The site on this YdhG-like domain-containing protein poses two chemical problems at once. Aromatic rings and a methionine offer a greasy surface, while lysines, an arginine and a glutamate nearby carry charges that are costly to strip of water. A 76-residue minibinder has to suit both.

Target sequence: MGIIDAHLERAATGNRAALSRVYAVAREATPDLTEGESYGMPALLYRGKGFVAALESKSHLGLYPFSGKVLPAISDRLAGFDWSQGALKFTAQHEIPDDLLHLIFETRRGEIDAQLDRKKR

Starting binder: MTERERRERKRALRQRFREFKRQRRQIERSDEASDILEEIGDLFAMADALPELQDLFFELIEEKFEALRREVEKLQ

This is the structural model for those sequences.
Amino acid sequence: MGIIDAHLERAATGNRAALSRVYAVAREATPDLTEGESYGMPALLYRGKGFVAALESKSHLGLYPFSGKVLPAISDRLAGFDWSQGALKFTAQHEIPDDLLHLIFETRRGEIDAQLDRKKR
Amino acid sequence: MTERERRERKRALRQRFREFKRQRRQIERSDEASDILEEIGDLFAMADALPELQDLFFELIEEKFEALRREVEKLQ
């Protein structure tokens, strides 16, 4: 049983598909993701770094890229959503479009690759 | 810890972060120091995004400040 699937089983039925979709798009777009925890939250990891978590809150859903720079860097594409440096808010009735999800994941992957490739030497 | 004490802790941590950011030219000489400084910014972003985990993120930020201090000492 995967840690993300276990977490999704506890989410409200109406939110489960919207949360699951975030992880599905991430896996489709990004090679070599693993399941794990980042800061105690169930998450997908890329090269051992927190890549994305999608979690239920009281009044919304949140996408967390584990970065204070990803969302600001693409802020011109975030119109229509509430967001902060660490979270993009959405709902099952107002989901994040696939092209925006791909952009978020490309941006976070590039950030991780830049950091880790610099240290490789 | 009360909400007032938590707000005061956050303000103190943010002030310390600003103090390190003033040393950016020196920190930029080291990949290790630069990465730690960036991680601290990520942790603040997460603390704001997930208030229920805020105390955990504050503890992690404090650990990273100590690690950053040690890396900056190596540059002097």
């Amino acid at each position: 049983m995967g840690i993300i699937d276990a977490h999704l089983e506890r989410a409200a039925t109406g939110n489960r598909a919207a949360l699951s979709r975030v992880y599905a798009v991430a896996r489709e777009a990004t090679p070599d993701l693993t399941e794990g925890e980042s800061y105690g939250m169930p998450a997908l990891l890329y090269r051992g770094k927190g890549f994305v978590a999608a979690l239920e809150s009281k009044s919304h859903l949140g996408l967390y890229p584990f970065s204070g720079k990803v969302l600001p860097a693409i802020s011109d594409r975030l119109a229509g959503f509430d967001w902060s440096q660490g979270a993009l808010k959405f709902t099952a009735q107002h989901e994040i479009p696939d092209d925006l999800l791909h952009l978020i994941f490309e941006t976070r992957r590039g950030e991780i690759d830049a950091q880790l490739d610099r240290k490789k030497r | 810890m009360t909400e007032r004490e938590r707000r005061e802790r956050k303000r103190a941590l943010r002030q310390r972060f600003r103090e390190f950011k003033r040393q950016r030219r020196q920190i930029e000489r080291s990949d290790e120091a630069s990465d730690i400084l960036e991680e601290i910014g990520d942790l603040f972003a997460m603390a704001d995004a997930l208030p229920e985990l805020q105390d955990l993120f504050f503890e992690l930020i404090e650990e990273k400040f100590e690690a950053l201090r040690r890396e900056v000492e190596k540059l002097q």

All structures and binding effects described here are computed predictions, and none is a measurement. The binder meets the target with helix 2, helix 3 and the loop between them. Each step mutates the running best and is compared with it.

## Step 1: Positions 38 and 53

Q: Following E to Q at position 38 and L to R at position 53, how does the binder compare with the starting design?

A: It is predicted to bind better, and becomes the running best. On helix 2, binder E38 sits near the like charge of target E111. Glutamine replaces that repulsion with a hydrogen bond and still rests against target K69. In the loop, binder R53 keeps leucine's contact with target M41, which binder M46 now also touches. Charge relief is a plausible cause, though the mutations arrive together.

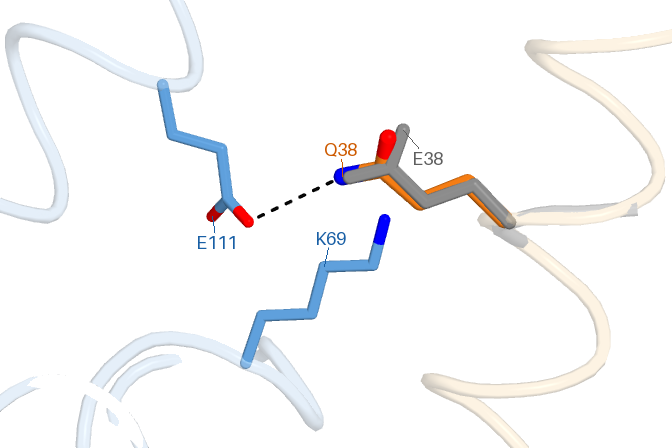
E to Q at position 38 beside target K69 and E111, with the old side chain gray, the new one orange and target residues blue. These views use one predicted model apiece and draw its polar contacts as dashes; the text counts only contacts that most of the models share.

## Step 2: Positions 39 and 50

Q: What happens to affinity with E to K at position 39 and L to Y at position 50?

A: Predicted affinity falls sharply, so neither is kept. On helix 2, binder E39 forms a salt bridge with target K49, whereas lysine puts two positive charges together. In the loop, the bulkier Y50 keeps target M41 but trades target Y64 for L55. Either change could be costly.

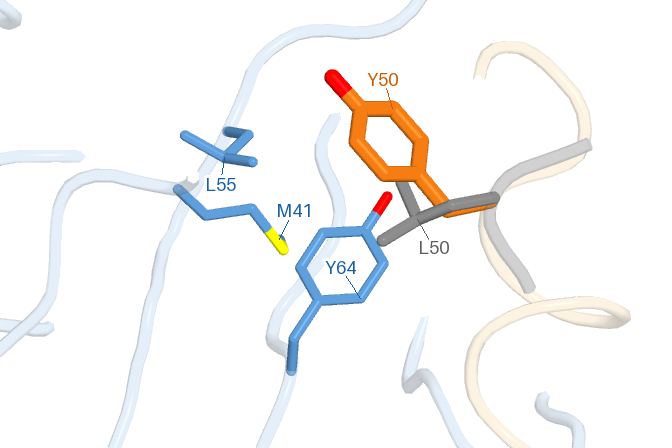
L to Y at position 50, with target M41, L55 and Y64.

## Step 3: Position 56

Q: Does L to R at position 56 do anything to binding at all?

A: Not really: it is predicted to be neutral, and the running best stands. Binder L56, on helix 3, only grazes target Y39, and arginine finds no lasting partner. There seems to be little to lose here.

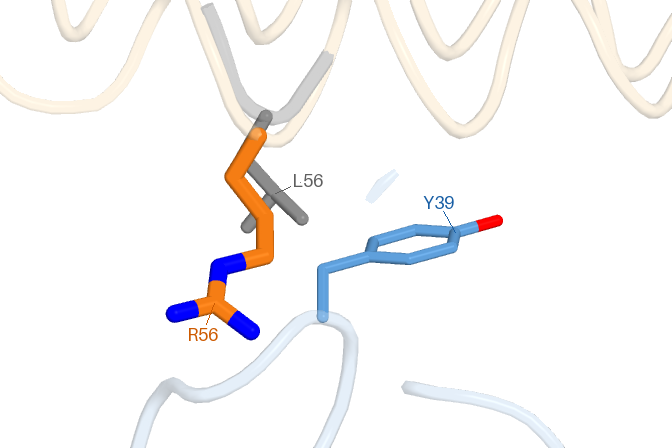
L to R at position 56, with target Y39.

## Step 4: Position 60

Q: If you try L to F at position 60, what outcome would you anticipate?

A: A predicted improvement, which is carried forward. Both side chains reach from helix 3 to target Y39, but a broad aromatic ring probably fits the tyrosine better. Hydrogen bonds also appear from binder E39 to target Q115 and from binder R53 to the backbone of target G40.

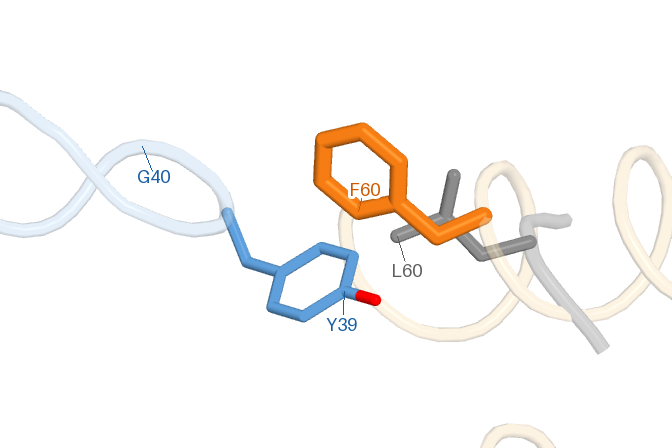
L to F at position 60, with target Y39 and G40.

## Step 5: Position 53

Q: How would you rate R to L at position 53?

A: Most likely neutral, by prediction, so R53 stays. Restoring leucine gives up the hydrogen bond to target G40 but preserves contact with target M41. This suggests that the gain in step 1 owes more to binder Q38.

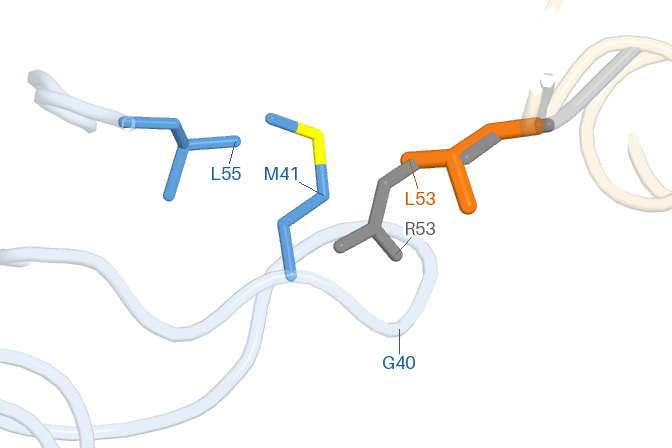
R to L at position 53, with target G40, M41 and L55.

## Step 6: Position 43

Q: Assume L to Y at position 43 is introduced. Is binding predicted to drop?

A: Yes, it is predicted to drop steeply, and leucine stays. Binder L43, on helix 2, lies against target Y39. Tyrosine keeps that contact and even adds a hydrogen bond, so the contacts do not explain the loss. The ring may be too bulky for this spot.

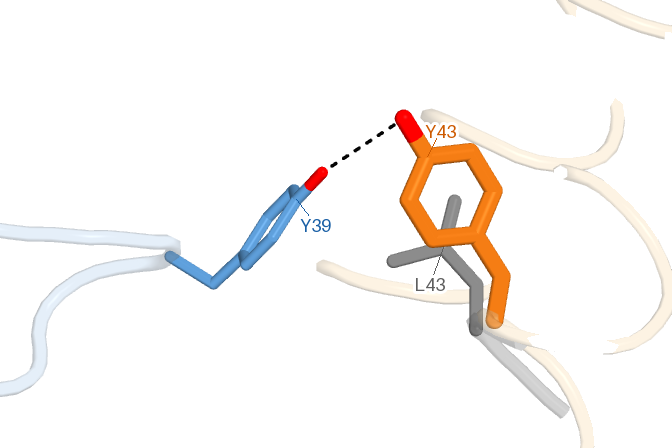
L to Y at position 43, with target Y39.

## Step 7: Positions 56 and 67

Q: Following L to R at position 56 and A to E at position 67, how does the binder compare with the running best?

A: It is predicted to bind comparably, and neither mutation is kept. Both new residues sit on helix 3 without a stable hold on the target. Binder E39 swaps target K49 and Q115 for a hydrogen bond to target Y39, with no apparent net cost.

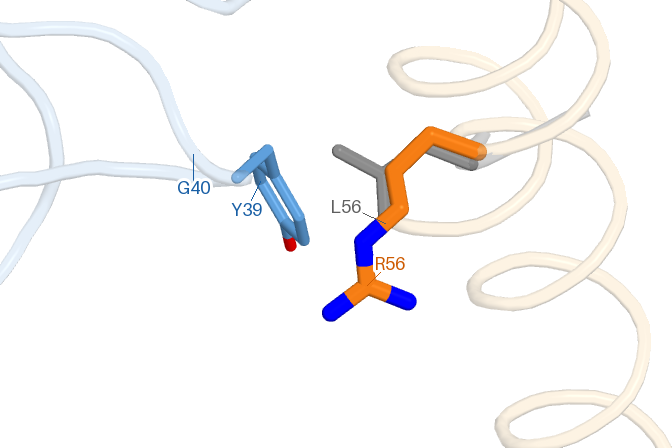
L to R at position 56, with target Y39 and G40.

## Step 8: Positions 53 and 60

Q: What happens to affinity with R to S at position 53 and F to V at position 60?

A: Computed affinity falls, and the pair is discarded. Serine loses arginine's contacts with target G40 and M41. Valine still meets target Y39, presumably with less surface, and binder Q38 loses its hydrogen bond to target E111. Either smaller side chain could be responsible.

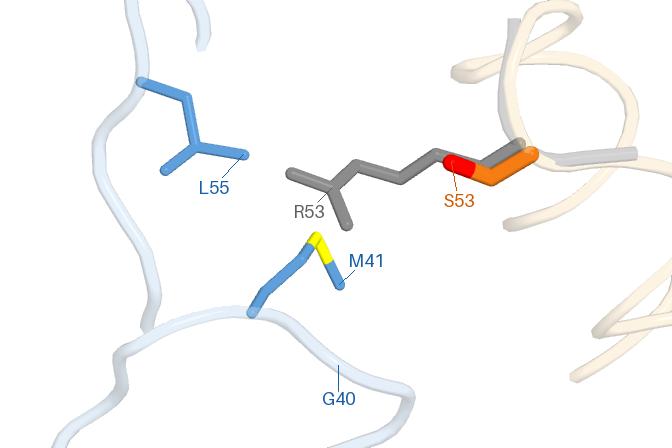
R to S at position 53, with target G40, M41 and L55.

## Step 9: Positions 31 and 43

Q: Do D to E at position 31 and L to M at position 43 do anything to binding?

A: Yes, they are predicted to weaken it, so both are dropped. On helix 2, binder E31 preserves the salt bridge to target R118, and binder M43 still touches target Y39. The unchanged contacts offer no explanation, though longer, more flexible side chains may cost more to hold still.

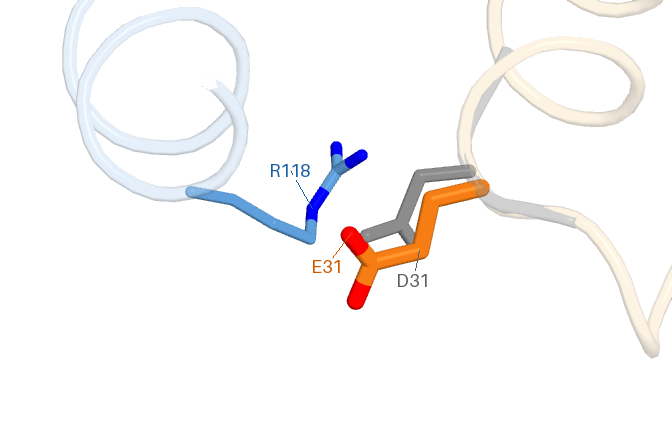
D to E at position 31, with target R118.

## Step 10: Position 57

Q: If you try F to K at position 57, what would you anticipate?

A: A large predicted decline, so phenylalanine stays. Binder F57, on helix 3, presses against target Y39, while lysine settles on nothing. The disruption spreads: binder D31 and D35 lose salt bridges to target R118 and K119 respectively, and binder L50 leaves target Y64. The ring probably helps seat the whole binder.

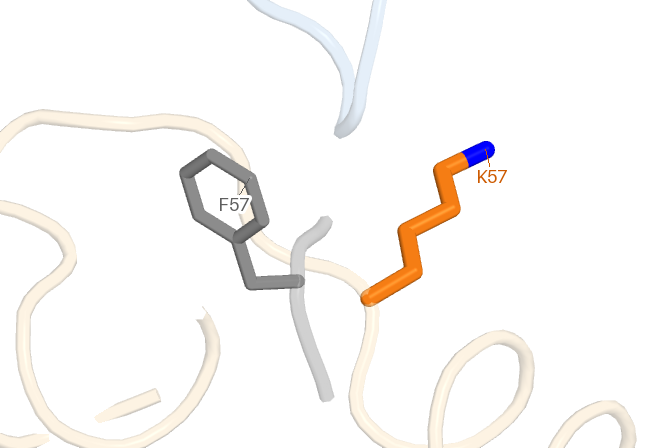
F to K at position 57, with the old binder overlaid on the new pose and no target residue near enough to draw.

## Step 11: Position 42

Q: How would you rate D to N at position 42?

A: Most likely very harmful, by prediction, and it is rejected. Binder D42, on helix 2, touches target S67 and hydrogen bonds to the backbone of target G68. Asparagine keeps both and adds target F66, so lost contacts are not the explanation. Perhaps the charge matters, since a carboxylate accepts backbone hydrogen bonds more strongly than an amide.

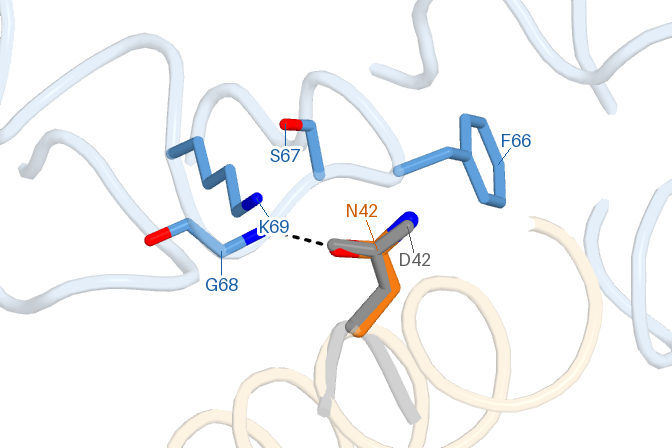
D to N at position 42, with target F66, S67, G68 and K69.

## Step 12: Positions 53 and 64

Q: Assume R to V at position 53 and K to Y at position 64 are introduced. Is binding predicted to drop?

A: Yes, a drop is predicted, and neither is kept. On helix 3, binder K64 only brushes target Y39, whereas tyrosine leans on it and forms a hydrogen bond. Valine, however, loses target G40 and M41. As in step 8, a short residue at binder position 53 is a suspect, but neither step isolates it.

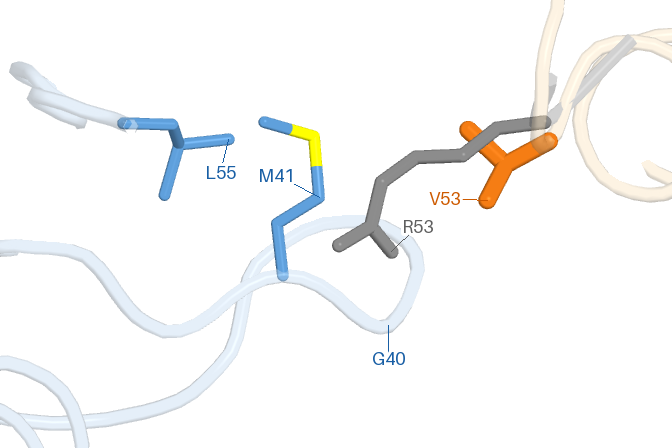
R to V at position 53, with target G40, M41 and L55.

## Step 13: Position 60

Q: Following F to M at position 60, how does the binder compare with the running best?

A: It is predicted to bind worse, so F60 remains. Methionine still reaches target Y39, as leucine and valine do. Greasy contact alone seems a poor substitute for ring against ring.

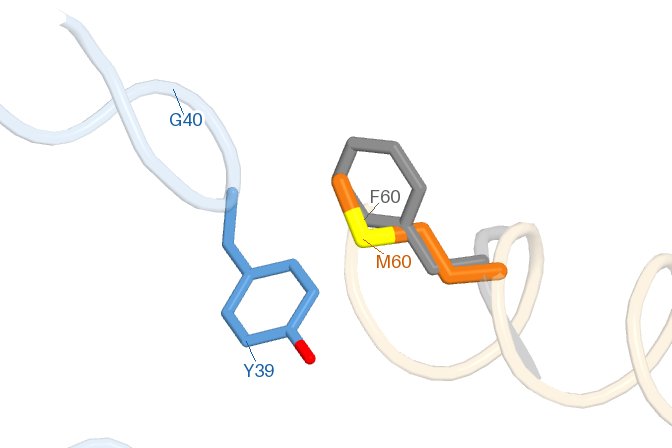
F to M at position 60, with target Y39 and G40.

## Step 14: Position 39

Q: What happens to affinity with E to D at position 39?

A: Modelled affinity holds steady, and binder E39 stays. The shorter acid keeps the salt bridge to target K49, while binder D35 takes over the hydrogen bond to target Q115. Charge appears to matter more than length here.

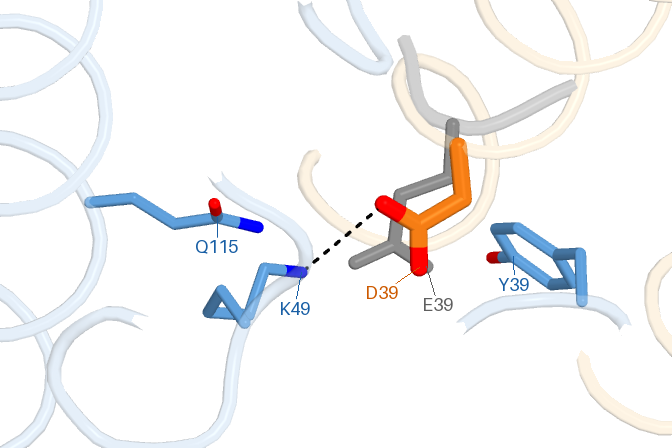
E to D at position 39, with target Y39, K49 and Q115.

## Step 15: Position 46

Q: Does M to L at position 46 do anything to binding at all?

A: Yes, it is predicted to strengthen it, giving a new running best. On helix 2, methionine contacts target F66, while leucine reaches both target F66 and Y64. Its branched shape probably fits these rings more snugly. Nearby, binder F57 replaces binder R53 against target M41, and binder K64 settles onto target Y39.

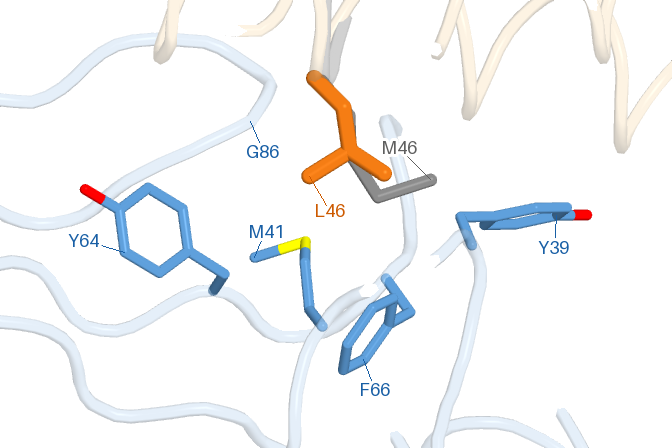
M to L at position 46, with target Y39, M41, Y64, F66 and G86.

## Step 16: Positions 31 and 38

Q: If you try D to E at position 31 and Q to R at position 38, what would you anticipate?

A: Essentially no predicted change, and neither is adopted. Binder E31 again pairs with target R118. Arginine turns glutamine's hydrogen bond with target E111 into a salt bridge and hydrogen bonds to target S67, but it also approaches the target's positive R108. These effects may cancel.

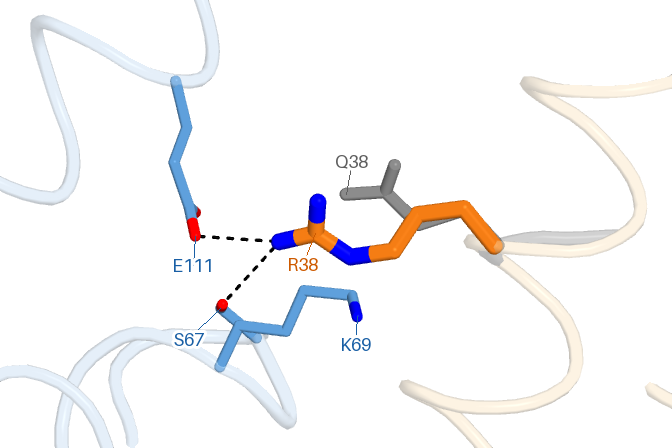
Q to R at position 38, with target S67, K69 and E111.

## Step 17: Position 32

Q: How would you rate E to D at position 32?

A: It is expected to be neutral, and the running best stands. Either acid reaches from helix 2 to form a salt bridge with target K119, whose flexibility probably absorbs the difference in length.

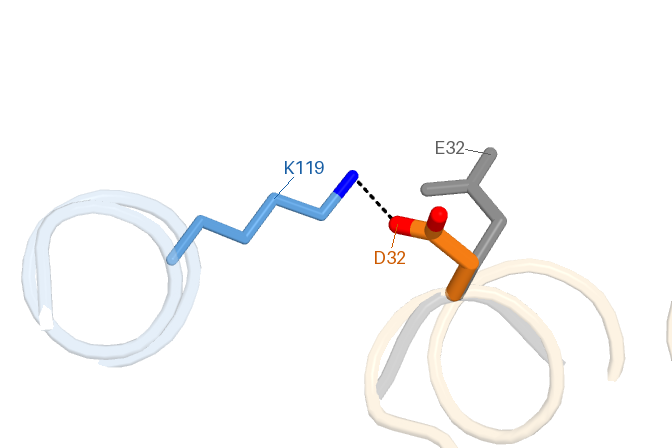
E to D at position 32, with target K119.

## Step 18: Positions 43 and 56

Q: Assume L to I at position 43 and L to Q at position 56 are introduced. Is binding predicted to drop?

A: No, it is predicted to stay level, and neither is carried forward. Isoleucine keeps the contact with target Y39, plausibly because it matches leucine's size. Binder Q56, like the leucine before it, only skims target Y39 and G40.

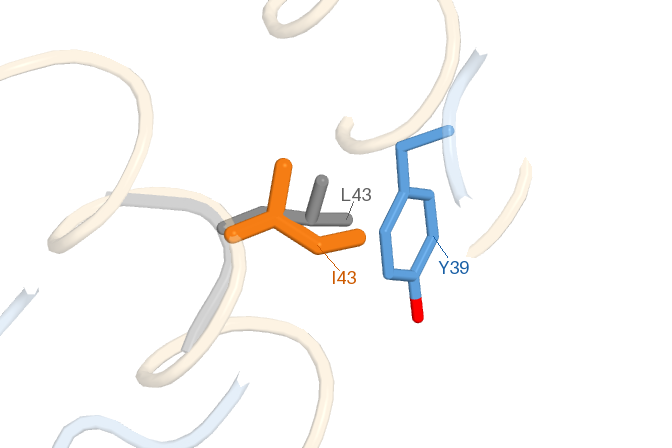
L to I at position 43, with target Y39.

## What this target wants

The overall best design carries E to Q at position 38, M to L at position 46, L to R at position 53 and L to F at position 60. It is predicted to bind far better than the start, with a confidently modelled interface.

Final binder: MTERERRERKRALRQRFREFKRQRRQIERSDEASDILQEIGDLFALADALPERQDLFFEFIEEKFEALRREVEKLQ

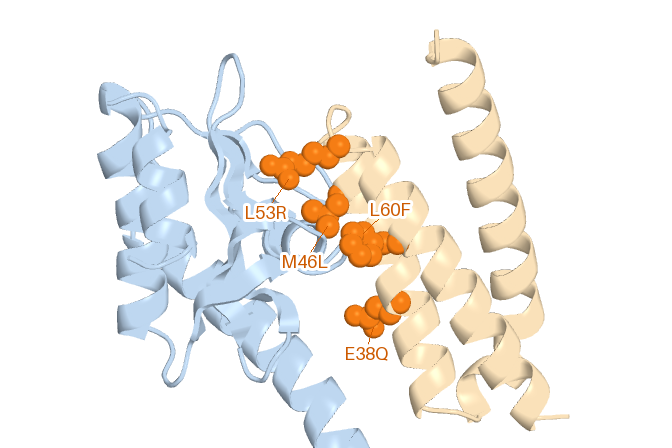
The final complex, with the target pale blue, the binder pale orange and side chains that differ from the start as orange spheres.

The predictions favor a closely fitted hydrophobic core. Binder F57 and F60 supply rings for target Y39, joined by leucine or isoleucine at position 43. Binder L46 and L50 together cover target M41, Y64 and F66. Binder position 53 accepts arginine or leucine, both long enough to reach the target, while position 56 tolerates polar replacements.

Around that core, they favor binder acids at positions 31, 32, 35 and 39, facing target R118, K119 and K49. Position 42 prefers aspartate against the backbone of target G68, and position 38 suits glutamine or arginine beside target E111.

The clearest things to avoid are lysine at binder position 57, tyrosine at 43 and asparagine at 42, each predicted to be very costly alone. Lysine at 39, methionine at 43, tyrosine at 50 and short side chains at 53 also look risky, though they appear only alongside other mutations.